The target is the sulfur relay protein TusB/DsrH from Providencia.

Target sequence: MLYTIATSPFKCDFPAILRLITNNDAVLLMQDGVVAAIAHSKYLAELQNSGAQIYALDVDINARGLQKKISDNVSIITYQGFVTLTEAHKQHFAL

Starting nanobody sequence: EVQLVESGGGVVQPGGSLRLSCAASGFTFSKYILYWYRQAAGIERELIARIYRKGSAFYVDSVKGRFTISRDNSENTMYLQMNSLRAEDTGLYYCAAQPREFEGVPDDYYWGQGTLVTVSS

All structures and binding effects described here are computational predictions, with no experimental measurements behind them.

## Variant 1

Q: What does Y35→L + F58→S, in CDR1 and CDR2, do to the starting binder?

A: The pair is predicted to be deleterious, so the start remains the running best. Binder Y35 hydrogen-bonds to and rests against target Q53, while F58 lies against target N23 and G51. The variant cannot be placed reliably on the target. Losing the aromatic rings may matter, but their effects cannot be separated.

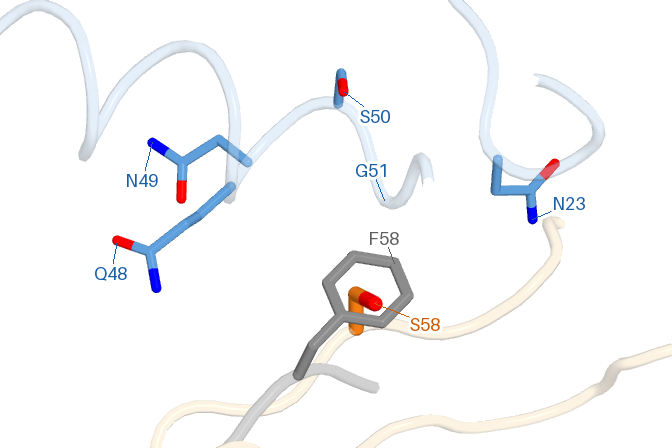
F58→S near target N23, N49 and G51, with the old side chain gray, the new one orange and target residues blue. In every panel, a dashed line is a polar contact in that particular model; the text counts only contacts that most of the models share.

## Variant 2

Q: How does the binder fare with S56→H + Y109→H, in CDR2 and CDR3?

A: This variant is predicted to be deleterious and is dropped. In the running best, S56 hydrogen-bonds to target N73 and Y109 to target Q53. Histidine can also form hydrogen bonds, though its shape may not suit these partners. No dependable model of the complex emerges to check this.

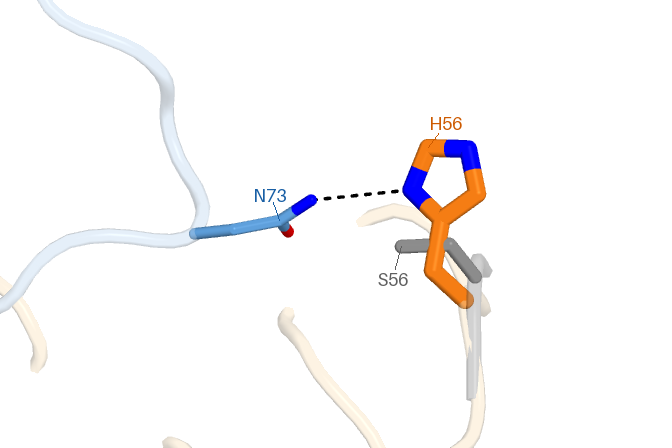
Binder S56→H beside target N73.

## Variant 3

Q: What happens with S56→D alone?

A: The substitution is predicted to be beneficial and joins the running best. Binder D56 keeps the hydrogen bond to target N73, and its carboxylate may be a better acceptor for that amide than serine's hydroxyl. Elsewhere, binder Q98 gains a hydrogen bond to target Y55, while binder P106 loses contact with target L85.

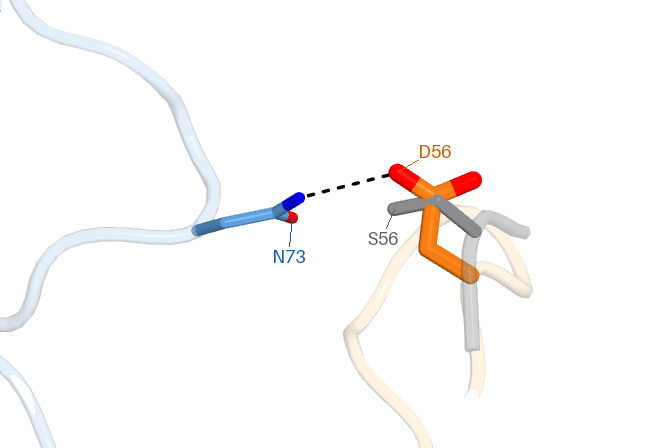
Binder S56→D beside target N73.

## Variant 4

Q: What is the effect of Q98→E in CDR3?

A: It is predicted to be deleterious, and Q98 stays. The glutamine hydrogen-bonds to target Q53 and Y55, whereas glutamate pairs with target Q53 and S75. Around target D72, binder R53 trades its salt bridge for a bond to the backbone, K54 loses its packing and R100 loses a hydrogen bond. That loosening may explain the result.

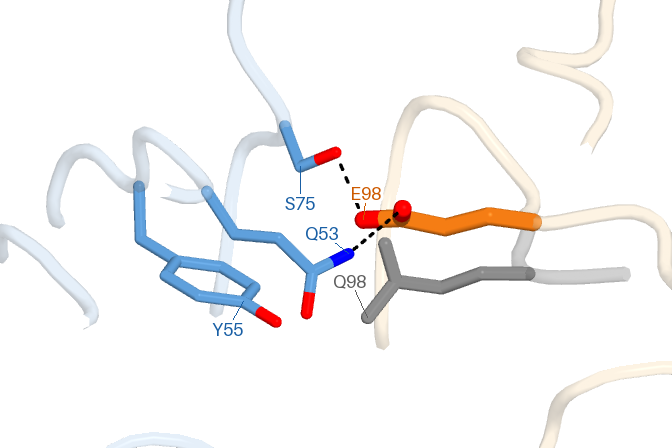
Binder Q98→E among target Q53, Y55 and S75.

## Variant 5

Q: How does F29→L + F102→L, in CDR1 and CDR3, compare with the running best?

A: Together the leucines are predicted to be deleterious and are set aside. Binder F102 lies against target Y55 and I77, and its backbone pairs with target I76 and T78. Binder F29 has no lasting target contact but may support the CDR1 fold. The variant's binding mode is uncertain, and either substitution could be responsible.

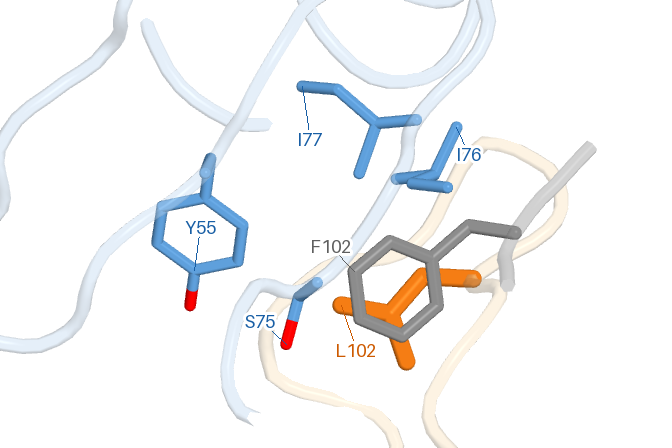
Binder F102→L near target Y55, I76 and I77.

## Variant 6

Q: What follows from R50→Q + D56→S + F102→E + P106→I, across CDR2 and CDR3?

A: The set is predicted to be strongly deleterious and is discarded. Binder R50 hydrogen-bonds to target Q53 and the backbone of target G51 and A52, and D56 bonds to target N73. Binder F102 covers target Y55 and I77, while P106 meets target T84. No credible complex is obtained. Placing a charge against a nonpolar patch is one plausible cost among several.

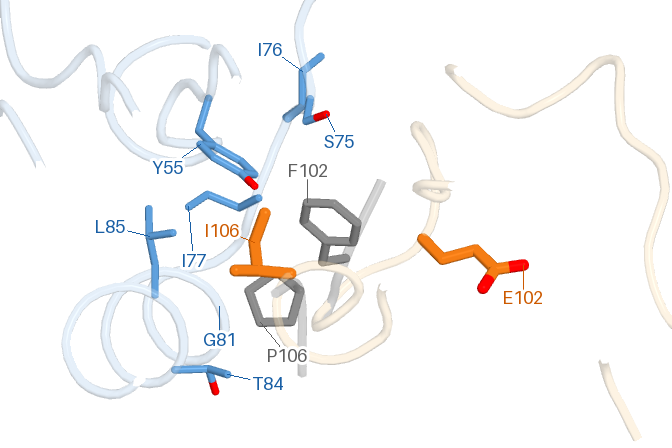
Binder F102→E + P106→I near target Y55, I77 and T84.

## Variant 7

Q: How does CDR3 respond to E101→R + E103→N + P106→G + Y109→V?

A: This combination is predicted to be beneficial, and all of it carries forward. Binder E103 only grazes target T78, whereas N103 packs against it and adds a backbone hydrogen bond. R101 touches target I76 less than E101 does, G106 gives up target T84, and position 109 has no stable contact either way. Binder F102 shifts from target Y55 toward G81 and T84. The loop may settle better, but no single substitution can take the credit.

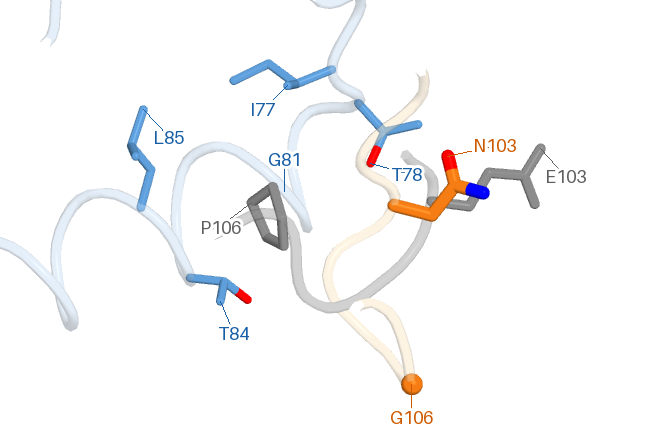
Binder E103→N + P106→G near target T78, G81 and T84.

## Variant 8

Q: What do prolines do in CDR2 and CDR3, as D56→P + V105→P?

A: They are predicted to be deleterious, leaving the running best unchanged. P56 loses the hydrogen bond to target N73, and position 105 swaps a faint touch on target Q80 for one on T84. Binder framework residues R45 and L47 reach target N24 and N23, but binder Y35, R50 and K54 each lose an interaction. The rigid prolines may shift how the binder sits.

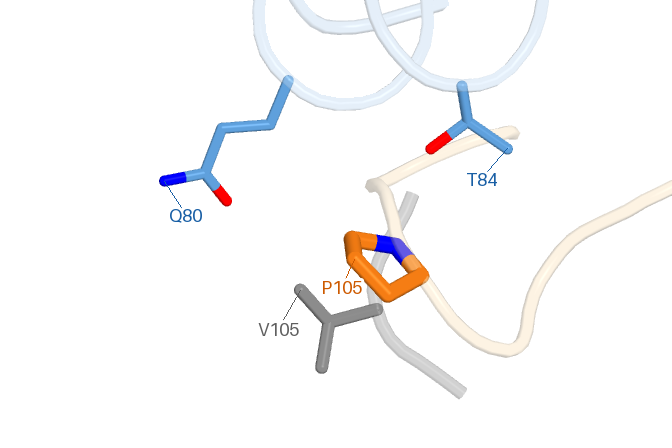
Binder V105→P near target Q80 and T84.

## Variant 9

Q: What comes of R100→T + F102→S in CDR3?

A: These smaller residues are predicted to be deleterious and are not kept. Binder R100 hydrogen-bonds to the backbone of target S71, D72 and V74, forms a salt bridge with D72, and packs against D72 and I76. T100 retains only the backbone pairing with target I76. S102 merely brushes the target, losing the backbone pairing of F102 and its packing against target I77, G81 and T84. The short side chains probably leave this surface poorly covered.

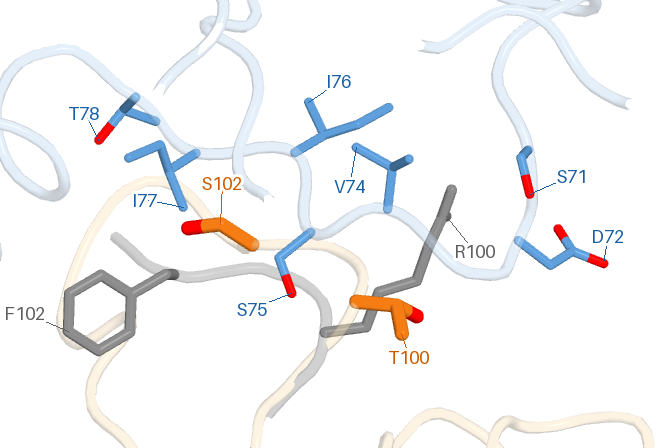
Binder R100→T + F102→S along target S71, D72, I76 and I77.

## Variant 10

Q: How much does K54→S in CDR2 matter?

A: It is predicted to be strongly deleterious, so K54 remains. The lysine lies against target D72, while serine hydrogen-bonds to target N73 instead. Binder F58 and Q98 also gain packing, on target N49 and Y55 respectively. A long, positive side chain may suit the acidic D72, although the contacts alone do not explain so large an effect.

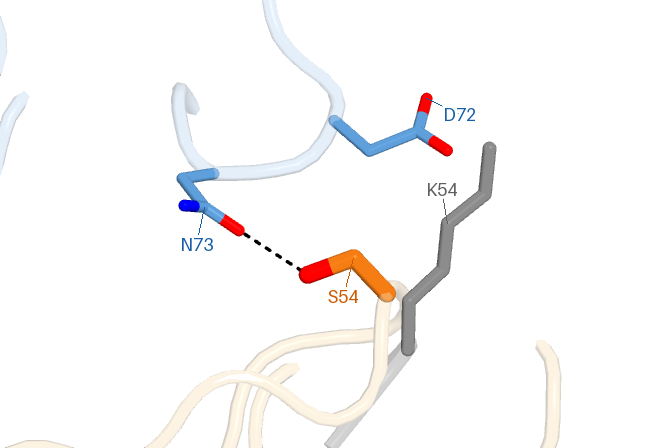
Binder K54→S beside target D72 and N73.

## Variant 11

Q: What does Q98→E + N103→S do in CDR3?

A: The pair is predicted to be beneficial and becomes the running best. E98 keeps the hydrogen bond to target Y55 and adds packing against it. S103 keeps the backbone bond to target T78 and exchanges packing there for backbone pairing with target G81. Binder V60 also meets target N23. Since Q98→E alone is unfavorable in variant 4, its effect may depend on S103 or the remodelled loop, or S103 may outweigh it.

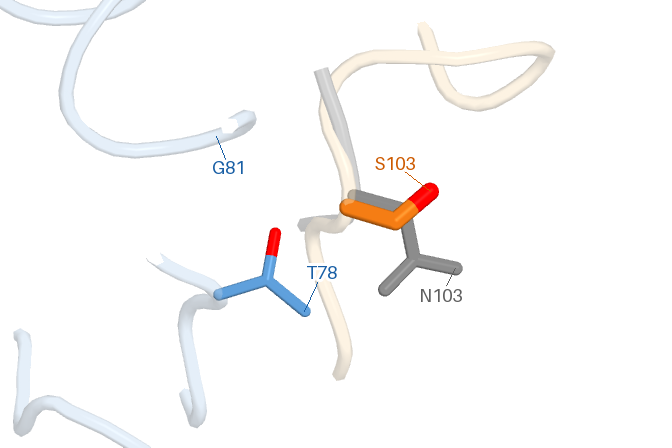
Binder N103→S near target T78 and G81.

## Variant 12

Q: How does the binder take R50→Y + R100→N, in CDR2 and CDR3?

A: Replacing these arginines is predicted to be strongly deleterious, and both stay. Binder R50 hydrogen-bonds to target Q53 and the G51 backbone, while R100 reaches the backbone of target S71, D72 and V74. The variant finds no convincing placement. Arginine's long reach and hydrogen-bond donors suit exposed carbonyls, a role the replacements may fail to fill.

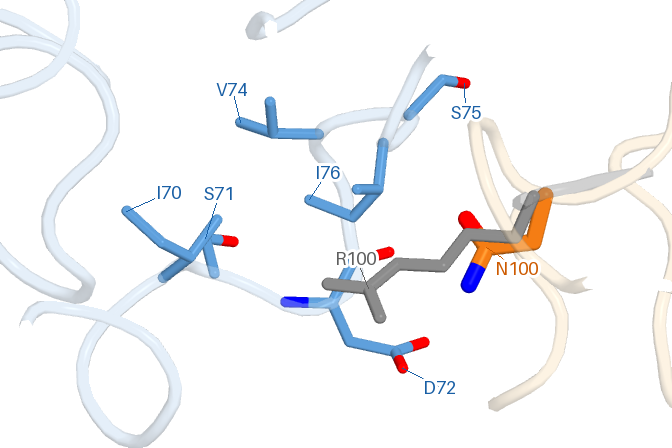
Binder R100→N, overlaid on the earlier design's pose, near target S71, D72, V74 and I76.

## Variant 13

Q: What results from Y52→T + S103→Q, in CDR2 and CDR3?

A: The variant is predicted to be strongly deleterious and goes no further. Binder Y52 rests against target N73, and S103 makes backbone bonds to target T78 and G81. The new complex is too uncertain to interpret. Threonine may cover N73 poorly, glutamine may crowd the loop, or both.

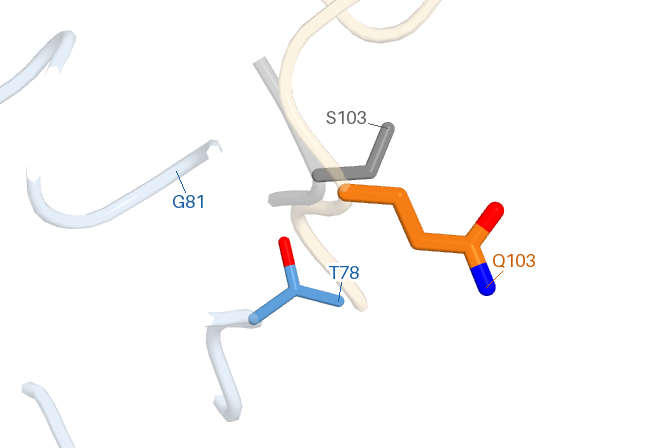
Binder S103→Q near target T78 and G81.

## Variant 14

Q: Where does R101→Y + F102→T in CDR3 leave the design?

A: It is predicted to be deleterious, and the running best holds. Y101 contacts target I76 as R101 does. T102 preserves the backbone pairing and the contact with target I77, but no longer reaches target G81 and T84. Binder V60 also leaves target N23. Reduced nonpolar bulk at 102 is a possible cause, though it is not isolated here.

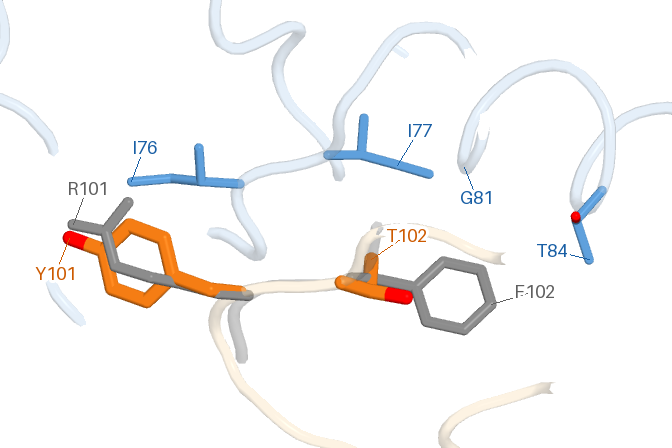
Binder R101→Y + F102→T near target I76, I77, G81 and T84.

## Variant 15

Q: What does adding a hydroxyl through F58→Y do in CDR2?

A: The substitution is predicted to be about neutral, so F58 stays. Either ring lies against target N23 and G51. Tyrosine adds a hydrogen bond to N23, but binder V60 loses its contact with that residue, and these changes may offset each other.

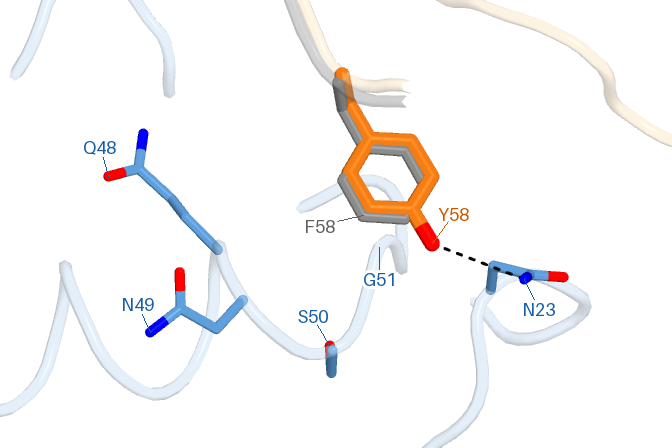
Binder F58→Y near target N23, N49 and G51.

## Variant 16

Q: What about the combination F58→Y + F102→L?

A: This variant is predicted to be beneficial, and both substitutions enter the running best. Y58 again hydrogen-bonds to target N23 as binder V60 loses contact. L102 keeps the backbone pairing and target I77, while trading target G81 and T84 for Y55. Comparison with variant 15 points to leucine as the useful change, at least alongside Y58, perhaps through a better fit against Y55 and I77. Variant 5 may therefore reflect F29→L or the earlier CDR3.

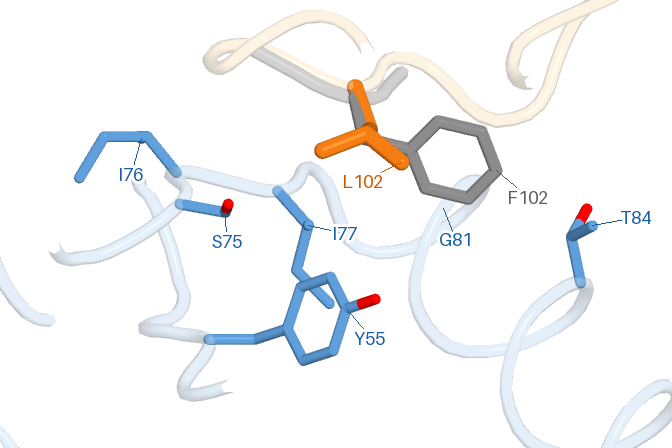
Binder F102→L among target Y55, I77, G81 and T84.

## Variant 17

Q: How does D56→E + Y58→E + R100→G + G104→L, across CDR2 and CDR3, turn out?

A: The set is predicted to be strongly deleterious and is rejected. In the running best, D56 bonds to target N73, Y58 covers target N23 and G51, R100 grips the target loop around D72, and the G104 backbone bonds to target T84. No trustworthy arrangement is found for the variant. Losing R100 is a likely contributor, though the substitutions cannot be disentangled.

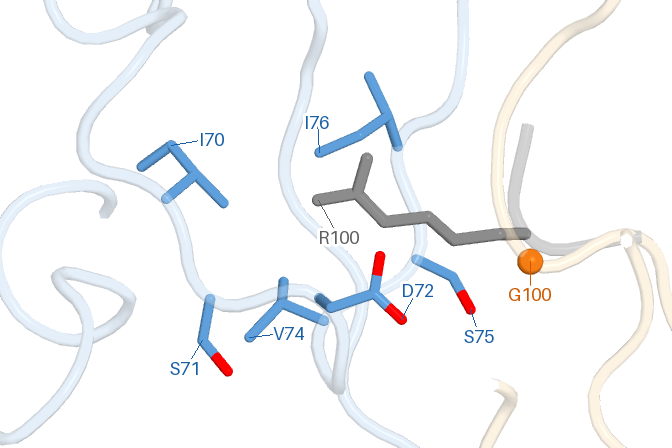
Binder R100→G, overlaid on the earlier design's pose, near target S71, D72, V74 and I76.

## Variant 18

Q: What does Y52→T + K54→R do within CDR2?

A: The pair is predicted to be strongly deleterious, and neither is retained. R54 forms a salt bridge with target D72 in place of lysine's packing, but T52 scarcely reaches target N73, which Y52 covers. Binder D56 loses its bond to N73, and binder Y58 detaches from target N23. The salt bridge apparently cannot compensate for this wider loosening.

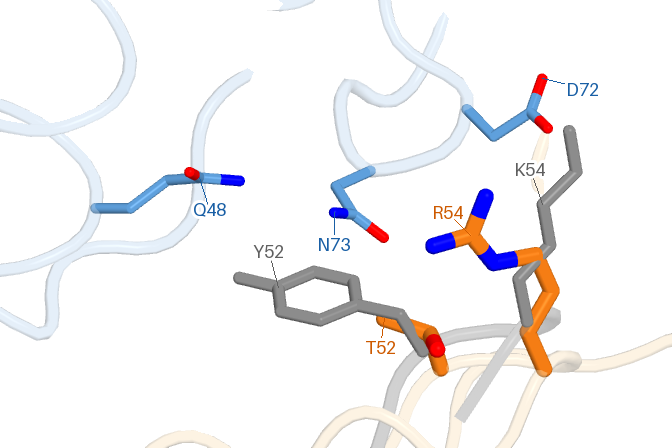
Binder Y52→T + K54→R near target Q48, D72 and N73.

## Variant 19

Q: What is the outcome of Y58→F + E98→I + L102→Y + S103→E, across CDR2 and CDR3?

A: It is predicted to be strongly deleterious, so the running best stands. F58 and I98 still pack but lose the hydrogen bonds to target N23 and Y55, respectively. Y102 and E103 preserve their predecessors' contacts. Binder R50 trades its bond to target Q53 for the target A52 backbone, and binder R100 gains a salt bridge with target D72. The lost hydrogen bonds may contribute, but the contacts do not fully explain the size of the effect.

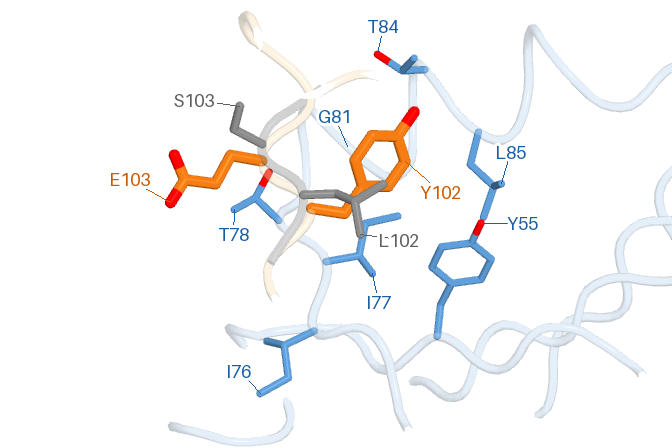
Binder L102→Y + S103→E near target Y55, I77, T78 and G81.

## What the target wants

The best design overall is variant 16, predicted to be far better than the start. It carries S56→D + F58→Y + Q98→E + E101→R + F102→L + E103→S + P106→G + Y109→V.

Final sequence: EVQLVESGGGVVQPGGSLRLSCAASGFTFSKYILYWYRQAAGIERELIARIYRKGDAYYVDSVKGRFTISRDNSENTMYLQMNSLRAEDTGLYYCAAEPRRLSGVGDDVYWGQGTLVTVSS

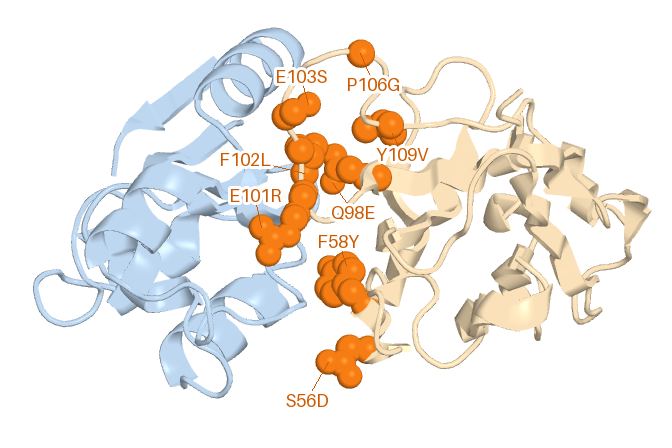
The final complex, with the target pale blue, the binder pale orange and side chains that differ from the start as orange spheres.

The predictions favor a CDR3 whose backbone pairs with target I76, T78 and G81. Within it, they favor arginine at 100 for the target backbone around D72, and leucine at 102 for target Y55 and I77. The best design also has a hydrogen-bonding glutamate at 98 facing target Y55, and small residues at 103 and 104 beside the target helix.

In CDR1 and CDR2, the favored binder has Y35 and R50 bonding to target Q53, Y52 and D56 around target N73, lysine at 54 against target D72, and an aromatic ring at 58 over target N23 and G51.

The predictions argue against serine at binder position 54. On the less direct evidence of combined substitutions, they also discourage replacing R50, Y52 or R100, or placing a small polar or charged residue at 102. They give little reason to accept a new hydrogen bond or salt bridge at the expense of established packing.